Interviewer: What is the target?

Designer: A Crp/Fnr family transcriptional regulator from Geotoga petraea, possibly just one domain of it.

Interviewer: Its sequence is MSQVSKIPLFKNLTVEEIKSLTLENSFKSVDFEKNSVIKNRGEKLDHLMVLLFGEVKTEMSDFNGKVIQIEKMSSPTMLAIGFVFQKNNVLPVDIITTKKSSVLFIKKDSLIEFSCKKKDFLENLLNHIGSKMNFLSQKLWITSLKTIREKILFYLLQLYNQNNHKEQFEMPVKIEELSLLFGVTRPSLSRTLSELEKEGYFQREGKTINLNIIKLREHDYNMV

The starting 64-residue minibinder is MTYEEFAKKFIPKTPEEAFQYLQYMLASGASPESLKNPGFNEAVEQAAKTFKENGVDARKVPLF

Co-folded model of the target and the binder:
Amino acid sequence: MSQVSKIPLFKNLTVEEIKSLTLENSFKSVDFEKNSVIKNRGEKLDHLMVLLFGEVKTEMSDFNGKVIQIEKMSSPTMLAIGFVFQKNNVLPVDIITTKKSSVLFIKKDSLIEFSCKKKDFLENLLNHIGSKMNFLSQKLWITSLKTIREKILFYLLQLYNQNNHKEQFEMPVKIEELSLLFGVTRPSLSRTLSELEKEGYFQREGKTINLNIIKLREHDYNMV
Amino acid sequence: MTYEEFAKKFIPKTPEEAFQYLQYMLASGASPESLKNPGFNEAVEQAAKTFKENGVDARKVPLF
Repeated sequence: MSQVSKIPLFKNLTVEEIKSLTLENSFKSVDFEKNSVIKNRGEKLDHLMVLLFGEVKTEMSDFNGKVIQIEKMSSPTMLAIGFVFQKNNVLPVDIITTKKSSVLFIKKDSLIEFSCKKKDFLENLLNHIGSKMNFLSQKLWITSLKTIREKILFYLLQLYNQNNHKEQFEMPVKIEELSLLFGVTRPSLSRTLSELEKEGYFQREGKTINLNIIKLREHDYNMV
Repeated sequence: MTYEEFAKKFIPKTPEEAFQYLQYMLASGASPESLKNPGFNEAVEQAAKTFKENGVDARKVPLF
């Protein structure tokens, strides 16, 4: 119960509300040994799967049947949540444990019913799905931009929008992490940041950015 | 198999295939940790290239 109550899906729900869900709905916790298949690709998803403890990997087969490992995920995490509610709710990957693990299964119908009863639960579900989508969308858009200058200006505009349109904000990540997001070398990123600062797009004071939003918008780097 | 091997073997040719490609990444828990894998960048580049070659604005691609 206390471990379940800490997962983001149950944020702002009382212990009584969580207990009501677990007692009146089919919640099933299943233990898996290392290298166990939790679900195969092609299976219909009638349950949300939550990794409570352990670690999993996802796999798929290419057109020749060769196994491809896409990603590892550590607990706690929700598995394939964006696919449970799709019209074609078929799992597109195999999910396999890489360590001894415990997985919570929650019926789809119970998720729907509880979402209708508890606004906070619905909000938690939607926020989780949305955050996963925001990261991949950001990476896609940044990757589609041709130059490091464009990537920087896009990224700064996004931070401005996320910070209630205030021109002053703190960089949320270090330059090393930003170079990974942009797919560029740290020296080239650092040089381009300095060039843009000299050109008047922003000023830096430690982690603090003072953005010139007027100059930035003149170059049509509007956000998504 | 790695993201690099994935990007070489599952190359999307249409916007629909590129969209499905991104959905596989989403189902597989793509996250900031994925940025440490050079093959992840190559996989996203393949999708972005396919969208661009077919006149699809990546800013308007719904991942859902």

Where does it sit?

Designer: Along the target's helical stretch from Lys132 to Ser144, and on strands carrying Met60, Ile68 and Ile70. Every structure and outcome here is computed, with no lab measurement behind it.

Interviewer: If the starting design acquires F10L/Q46K, which way does binding move?

Designer: Upward, the prediction says. The binder's loop residue Phe10 only grazes target Phe63, whereas leucine nestles against the target's Asp62, Phe63 and Ile68. Position 46, in helix 4, makes no lasting contact either way. A better fit for leucine seems likely, though neither change is isolated. This becomes the working design.

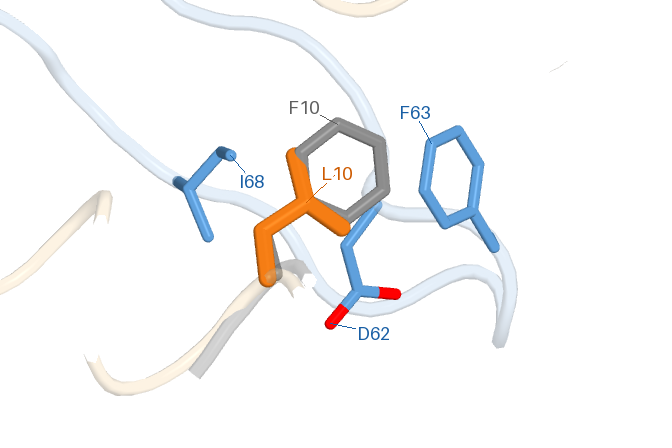
F10L by target Asp62, Phe63 and Ile68, with the old binder laid onto the new pose, the old side chain gray, the new orange and the target blue. Throughout, dashed lines are the polar contacts of just the one model drawn; the discussion ignores those that don't recur across predictions.

Interviewer: Does L35R/V44A bring stronger binding?

Designer: No, predicted binding weakens sharply. The binder's Leu35, in helix 3, lies against the target's Phe135, Lys139, Leu180 and Leu181, and its Val44, in helix 4, against Lys139, Leu140 and Thr143. The variant cannot be placed reliably. Putting charge into a greasy patch and shrinking valine could each hurt.

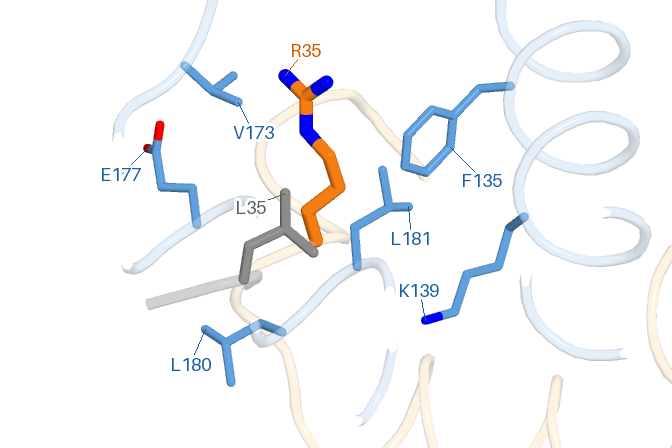
L35R with target Phe135, Lys139, Leu180 and Leu181.

Interviewer: After F51H, does binding go down?

Designer: Yes, it is predicted to fall a long way. The binder's Phe51, in helix 4, rests on target Leu140, and with histidine no dependable pose emerges. A more polar ring probably makes a poor cover for leucine.

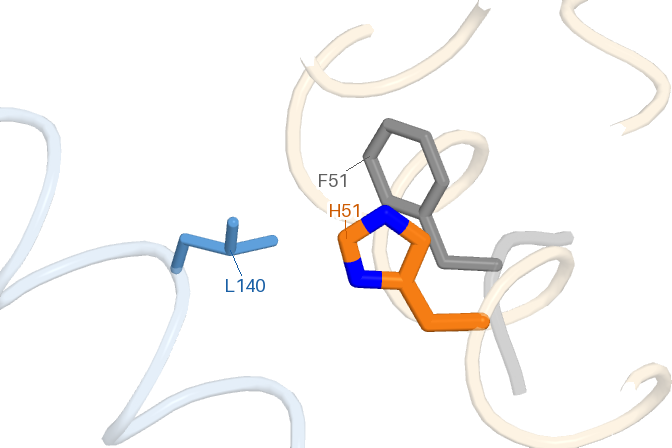
F51H beside target Leu140.

Interviewer: Is Y24H/A58D expected to keep, gain or lose binding?

Designer: It is likely to lose some. The binder's Tyr24, in helix 2, touches the target's Met60, Ile70 and Val93 and hydrogen-bonds to the backbone of Ile68 and Ile70. Histidine meets Met60 and Pro92 but loses those bonds. In the binder's closing loop, Asp58 keeps alanine's contact with target Leu140 and adds a hydrogen bond to Ser144. That may not repay the loss of tyrosine.

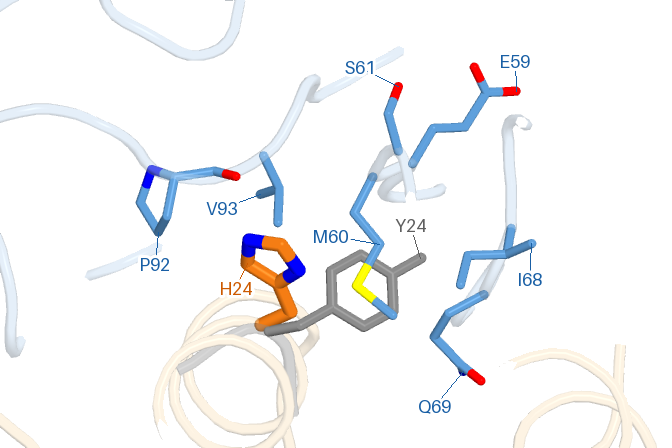
Y24H with target Met60, Ile68, Pro92 and Val93.

Interviewer: Should T2G be avoided?

Designer: No, it boosts predicted binding and joins the working design. Threonine and glycine alike only brush the target near Glu71. Binder Leu10 gains contact with target Met60, while binder Met1 and Pro12 lose contacts. Glycine may let the chain's start settle differently, but the contacts offer no clear explanation.

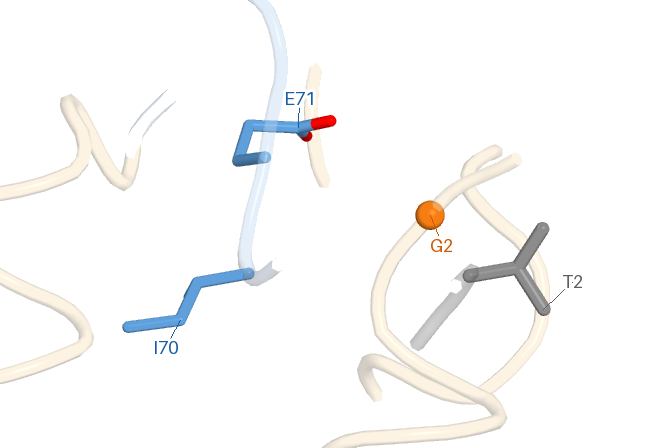
T2G near target Ile70 and Glu71.

Interviewer: Suppose the working design takes on P32L/R59W. Where does binding go?

Designer: Downward, by prediction. Binder position 32, in helix 3, touches target Phe135 before and after, and loop position 59 likewise stays on target Trp141. The contacts leave the decline unexplained.

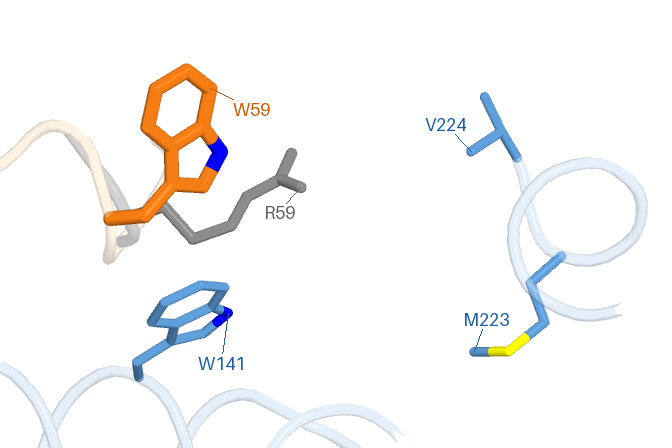
R59W with target Trp141, Met223 and Val224.

Interviewer: Does G29V/A58F strengthen binding?

Designer: No, modelled binding is far weaker, with no trustworthy placement. The binder's loop residue Gly29 skims the target's Met73 and Lys132, and its Ala58 sits on target Leu140. Valine could strain a turn that suits glycine, or phenylalanine could be too bulky.

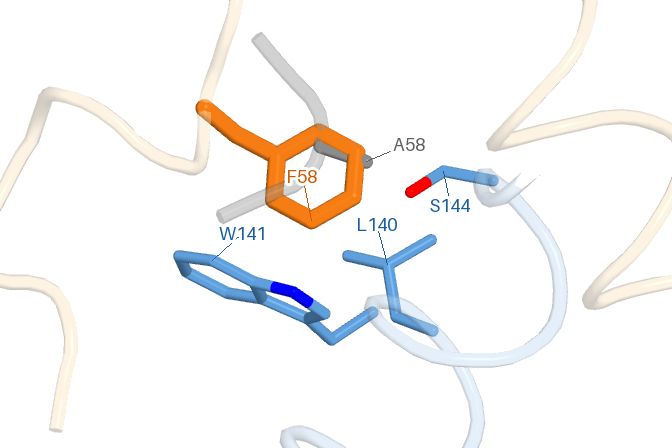
A58F with target Leu140, Trp141 and Ser144.

Interviewer: Does binding drop with Y3F/F40I?

Designer: Yes, steeply in the prediction, and the pose becomes uncertain. The binder's Tyr3, in the opening loop, lies on the target's Ile70 and Glu71, and its Phe40, in helix 4, on Phe135 and Lys139. One change removes a hydroxyl and the other swaps a flat ring for a branched chain. Either could be responsible.

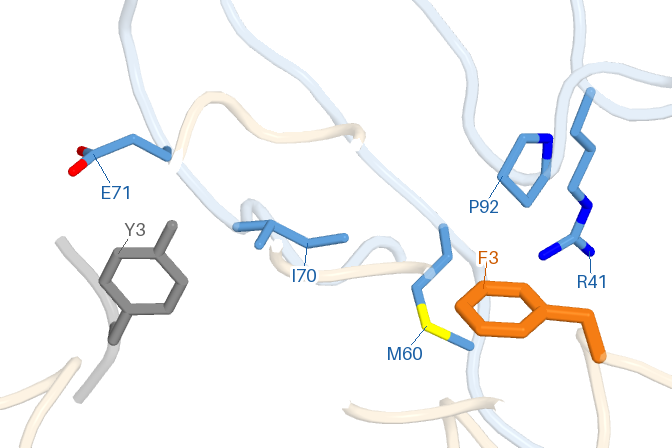
Y3F near target Ile70 and Glu71, with the variant laid onto the earlier design's pose.

Interviewer: Would K52E keep, gain or lose binding?

Designer: It is expected to keep about the same binding. The binder's Lys52, in helix 4, sits near the like-charged target Lys146, and glutamate makes a salt bridge there. Contacts with the target's Glu71, Leu140 and Leu180 disappear elsewhere, perhaps cancelling the benefit. The working design keeps lysine.

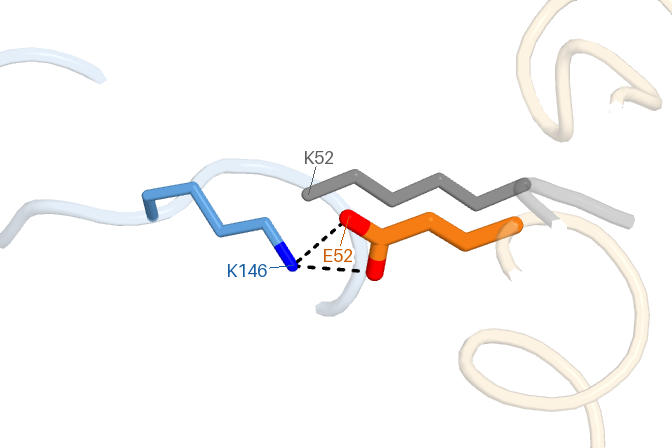
K52E beside target Lys146.

Interviewer: Is A30Y/A58V something to avoid?

Designer: No, computed binding improves, and both changes enter the working design. The binder's loop residue Ala30 hardly reaches the target, but tyrosine lies against the target's Lys132, Phe135 and Leu136 and hydrogen-bonds to the Lys132 backbone. Binder Val58 extends alanine's contact with target Leu140 to Trp141 and Ser144, and its backbone bonds to Trp141. Both plausibly fill spare room, though their shares are unknown.

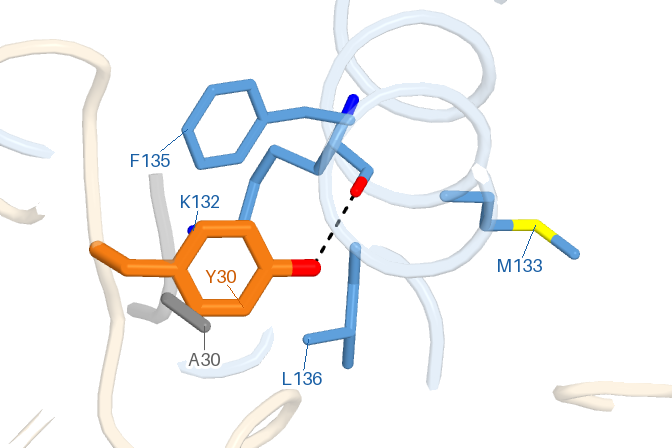
A30Y with target Lys132, Met133, Phe135 and Leu136.

Interviewer: With L26I/L63Y added, which way does binding move?

Designer: Down, according to the prediction. Binder position 26, in helix 2, keeps touching the target's Phe83 and Leu136. In the binder's tail, Leu63 covers the target's Met133, Leu136 and Ser137, while tyrosine meets Ser137 and Trp141. Binder Phe64 also loses target Gln86 and Met133, so the larger ring may dislodge the tail.

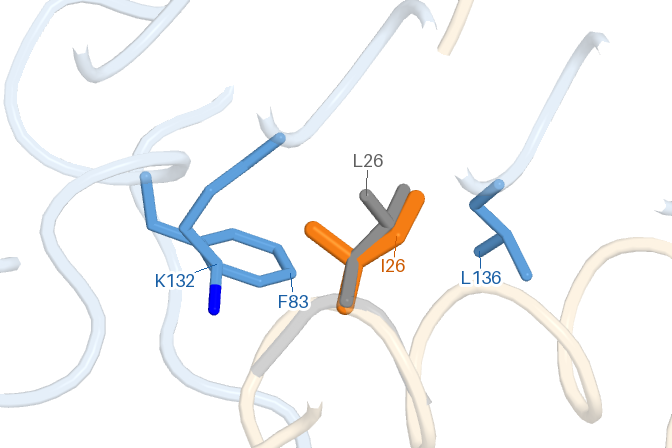
L26I with target Phe83, Lys132 and Leu136.

Interviewer: Does L10Y/Y30A give stronger binding?

Designer: No, predicted binding weakens. Binder Tyr10 keeps leucine's contact with target Met60 and adds Phe63. Binder Ala30, however, gives up tyrosine's hydrogen bond and close fit, merely brushing target Lys132 and Phe135. That lost coverage is the likelier cause.

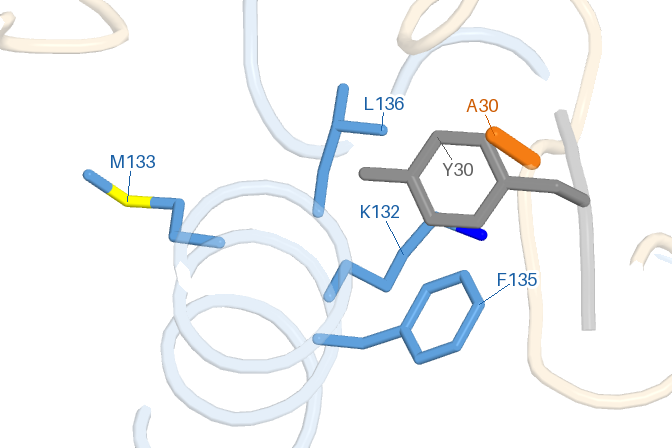
Y30A with target Lys132, Met133, Phe135 and Leu136.

Interviewer: After L22F/Y30F, does binding fall?

Designer: Yes, the predicted fall is large. Binder Phe30 retains tyrosine's packing and bonds to target Lys132 through its own backbone. In helix 2, Phe22 adds target Leu140 to leucine's contact with Leu136. Yet the binder's Leu26, Leu63 and Phe64 all lose contacts. Crowding at position 22 could explain that, so the missing hydroxyl cannot simply be blamed.

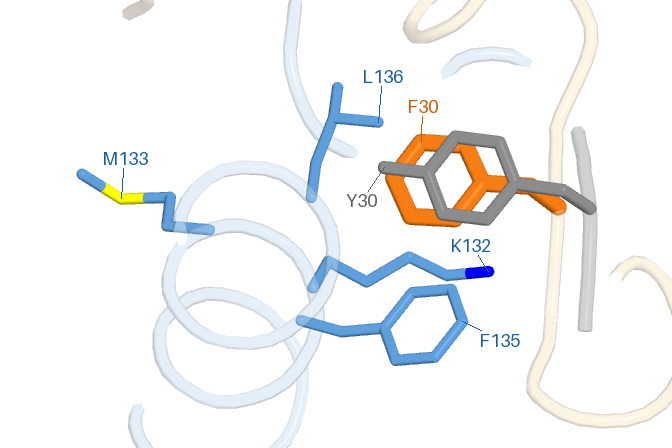
Y30F with target Lys132, Met133, Phe135 and Leu136.

Interviewer: What is expected of Y3I/Y30L: kept, gained or lost binding?

Designer: A heavy loss is expected. Binder Ile3 keeps the backbone hydrogen bond with target Ile70 but loses tyrosine's packing on Ile70 and Glu71. Binder Leu30 still bonds to target Lys132 and touches Phe135 and Leu136, but no longer lies along Lys132. Both rings may supply surface that shorter chains cannot.

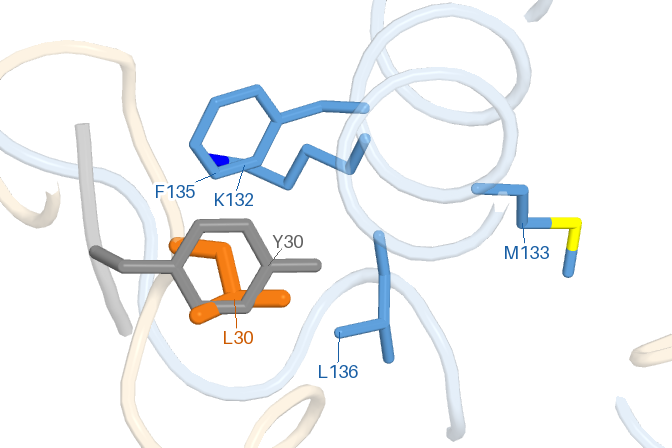
Y30L with target Lys132, Met133, Phe135 and Leu136.

Interviewer: Should F6K/R59A be avoided?

Designer: Yes, predicted binding drops greatly, and no pose is convincing. The binder's Phe6, in helix 1, covers target Ile70, and its Arg59 leans on target Trp141. Lysine brings charge to a hydrophobic contact and alanine offers little reach, so both are suspects.

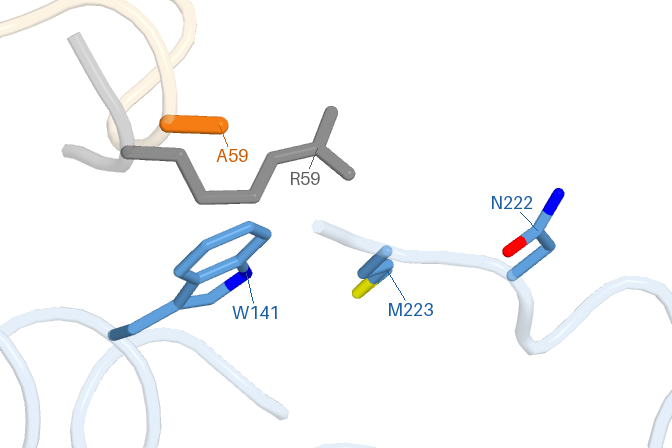
R59A with target Trp141, Asn222 and Met223.

Interviewer: If the working design acquires F6A/V44L, where does binding go?

Designer: Far downward, in the prediction. Binder Ala6 loses phenylalanine's contact with target Ile70 and only grazes Ile68. Binder Leu44 keeps target Lys139 but trades valine's Leu140 and Thr143 for Leu136. Binder Val58 also loses its bond to target Trp141. A gap at one position and a misfit at the other could both contribute.

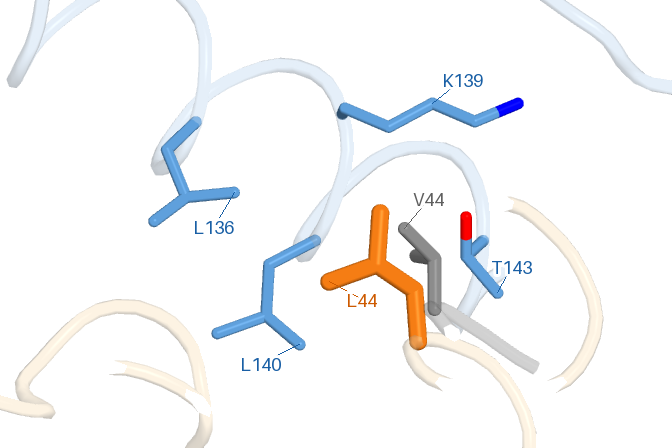
V44L with target Leu136, Lys139, Leu140 and Thr143.

Interviewer: Which design comes out best overall?

Designer: The one carrying T2G/F10L/A30Y/Q46K/A58V. It is predicted to bind far better than the start, with a confidently modelled interface. Its sequence is MGYEEFAKKLIPKTPEEAFQYLQYMLASGYSPESLKNPGFNEAVEKAAKTFKENGVDVRKVPLF

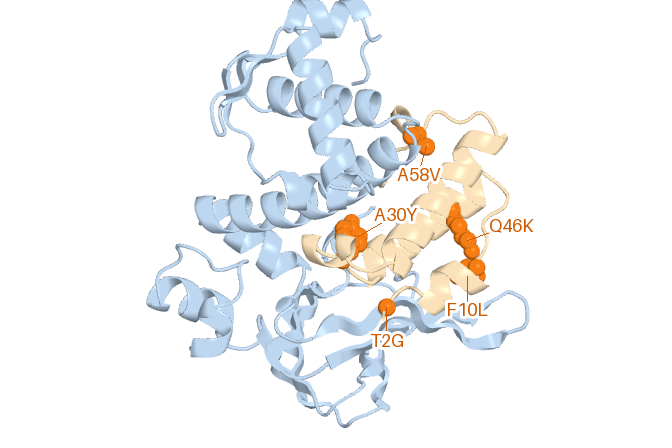
The whole final complex, with the target pale blue, the binder pale orange and side chains that differ from the start as orange spheres.

Interviewer: So what does this target want from a binder?

Designer: The predictions favor closely fitted hydrophobic cover on its helical face. That means binder Leu35 and Phe40 at target Phe135, binder Val44 and Val58 at target Leu140, and binder Tyr30 and Leu63 around target Leu136. Binder Arg59 lies against target Trp141, and position 51 prefers phenylalanine to histidine.

On the target's strands, they favor the binder's aromatic Tyr3, Phe6 and Tyr24 around target Ile70, with binder Leu10 on target Met60 and glycine at binder position 2.

They discourage charged or polar replacements in the hydrophobic patches, trimming those rings, and extra bulk at binder positions 22, 44, 58 and 63. A salt bridge to target Lys146 brings no net predicted gain. Most of these preferences rest on paired changes, so only those at positions 2, 51 and 52 are separately established in the predictions.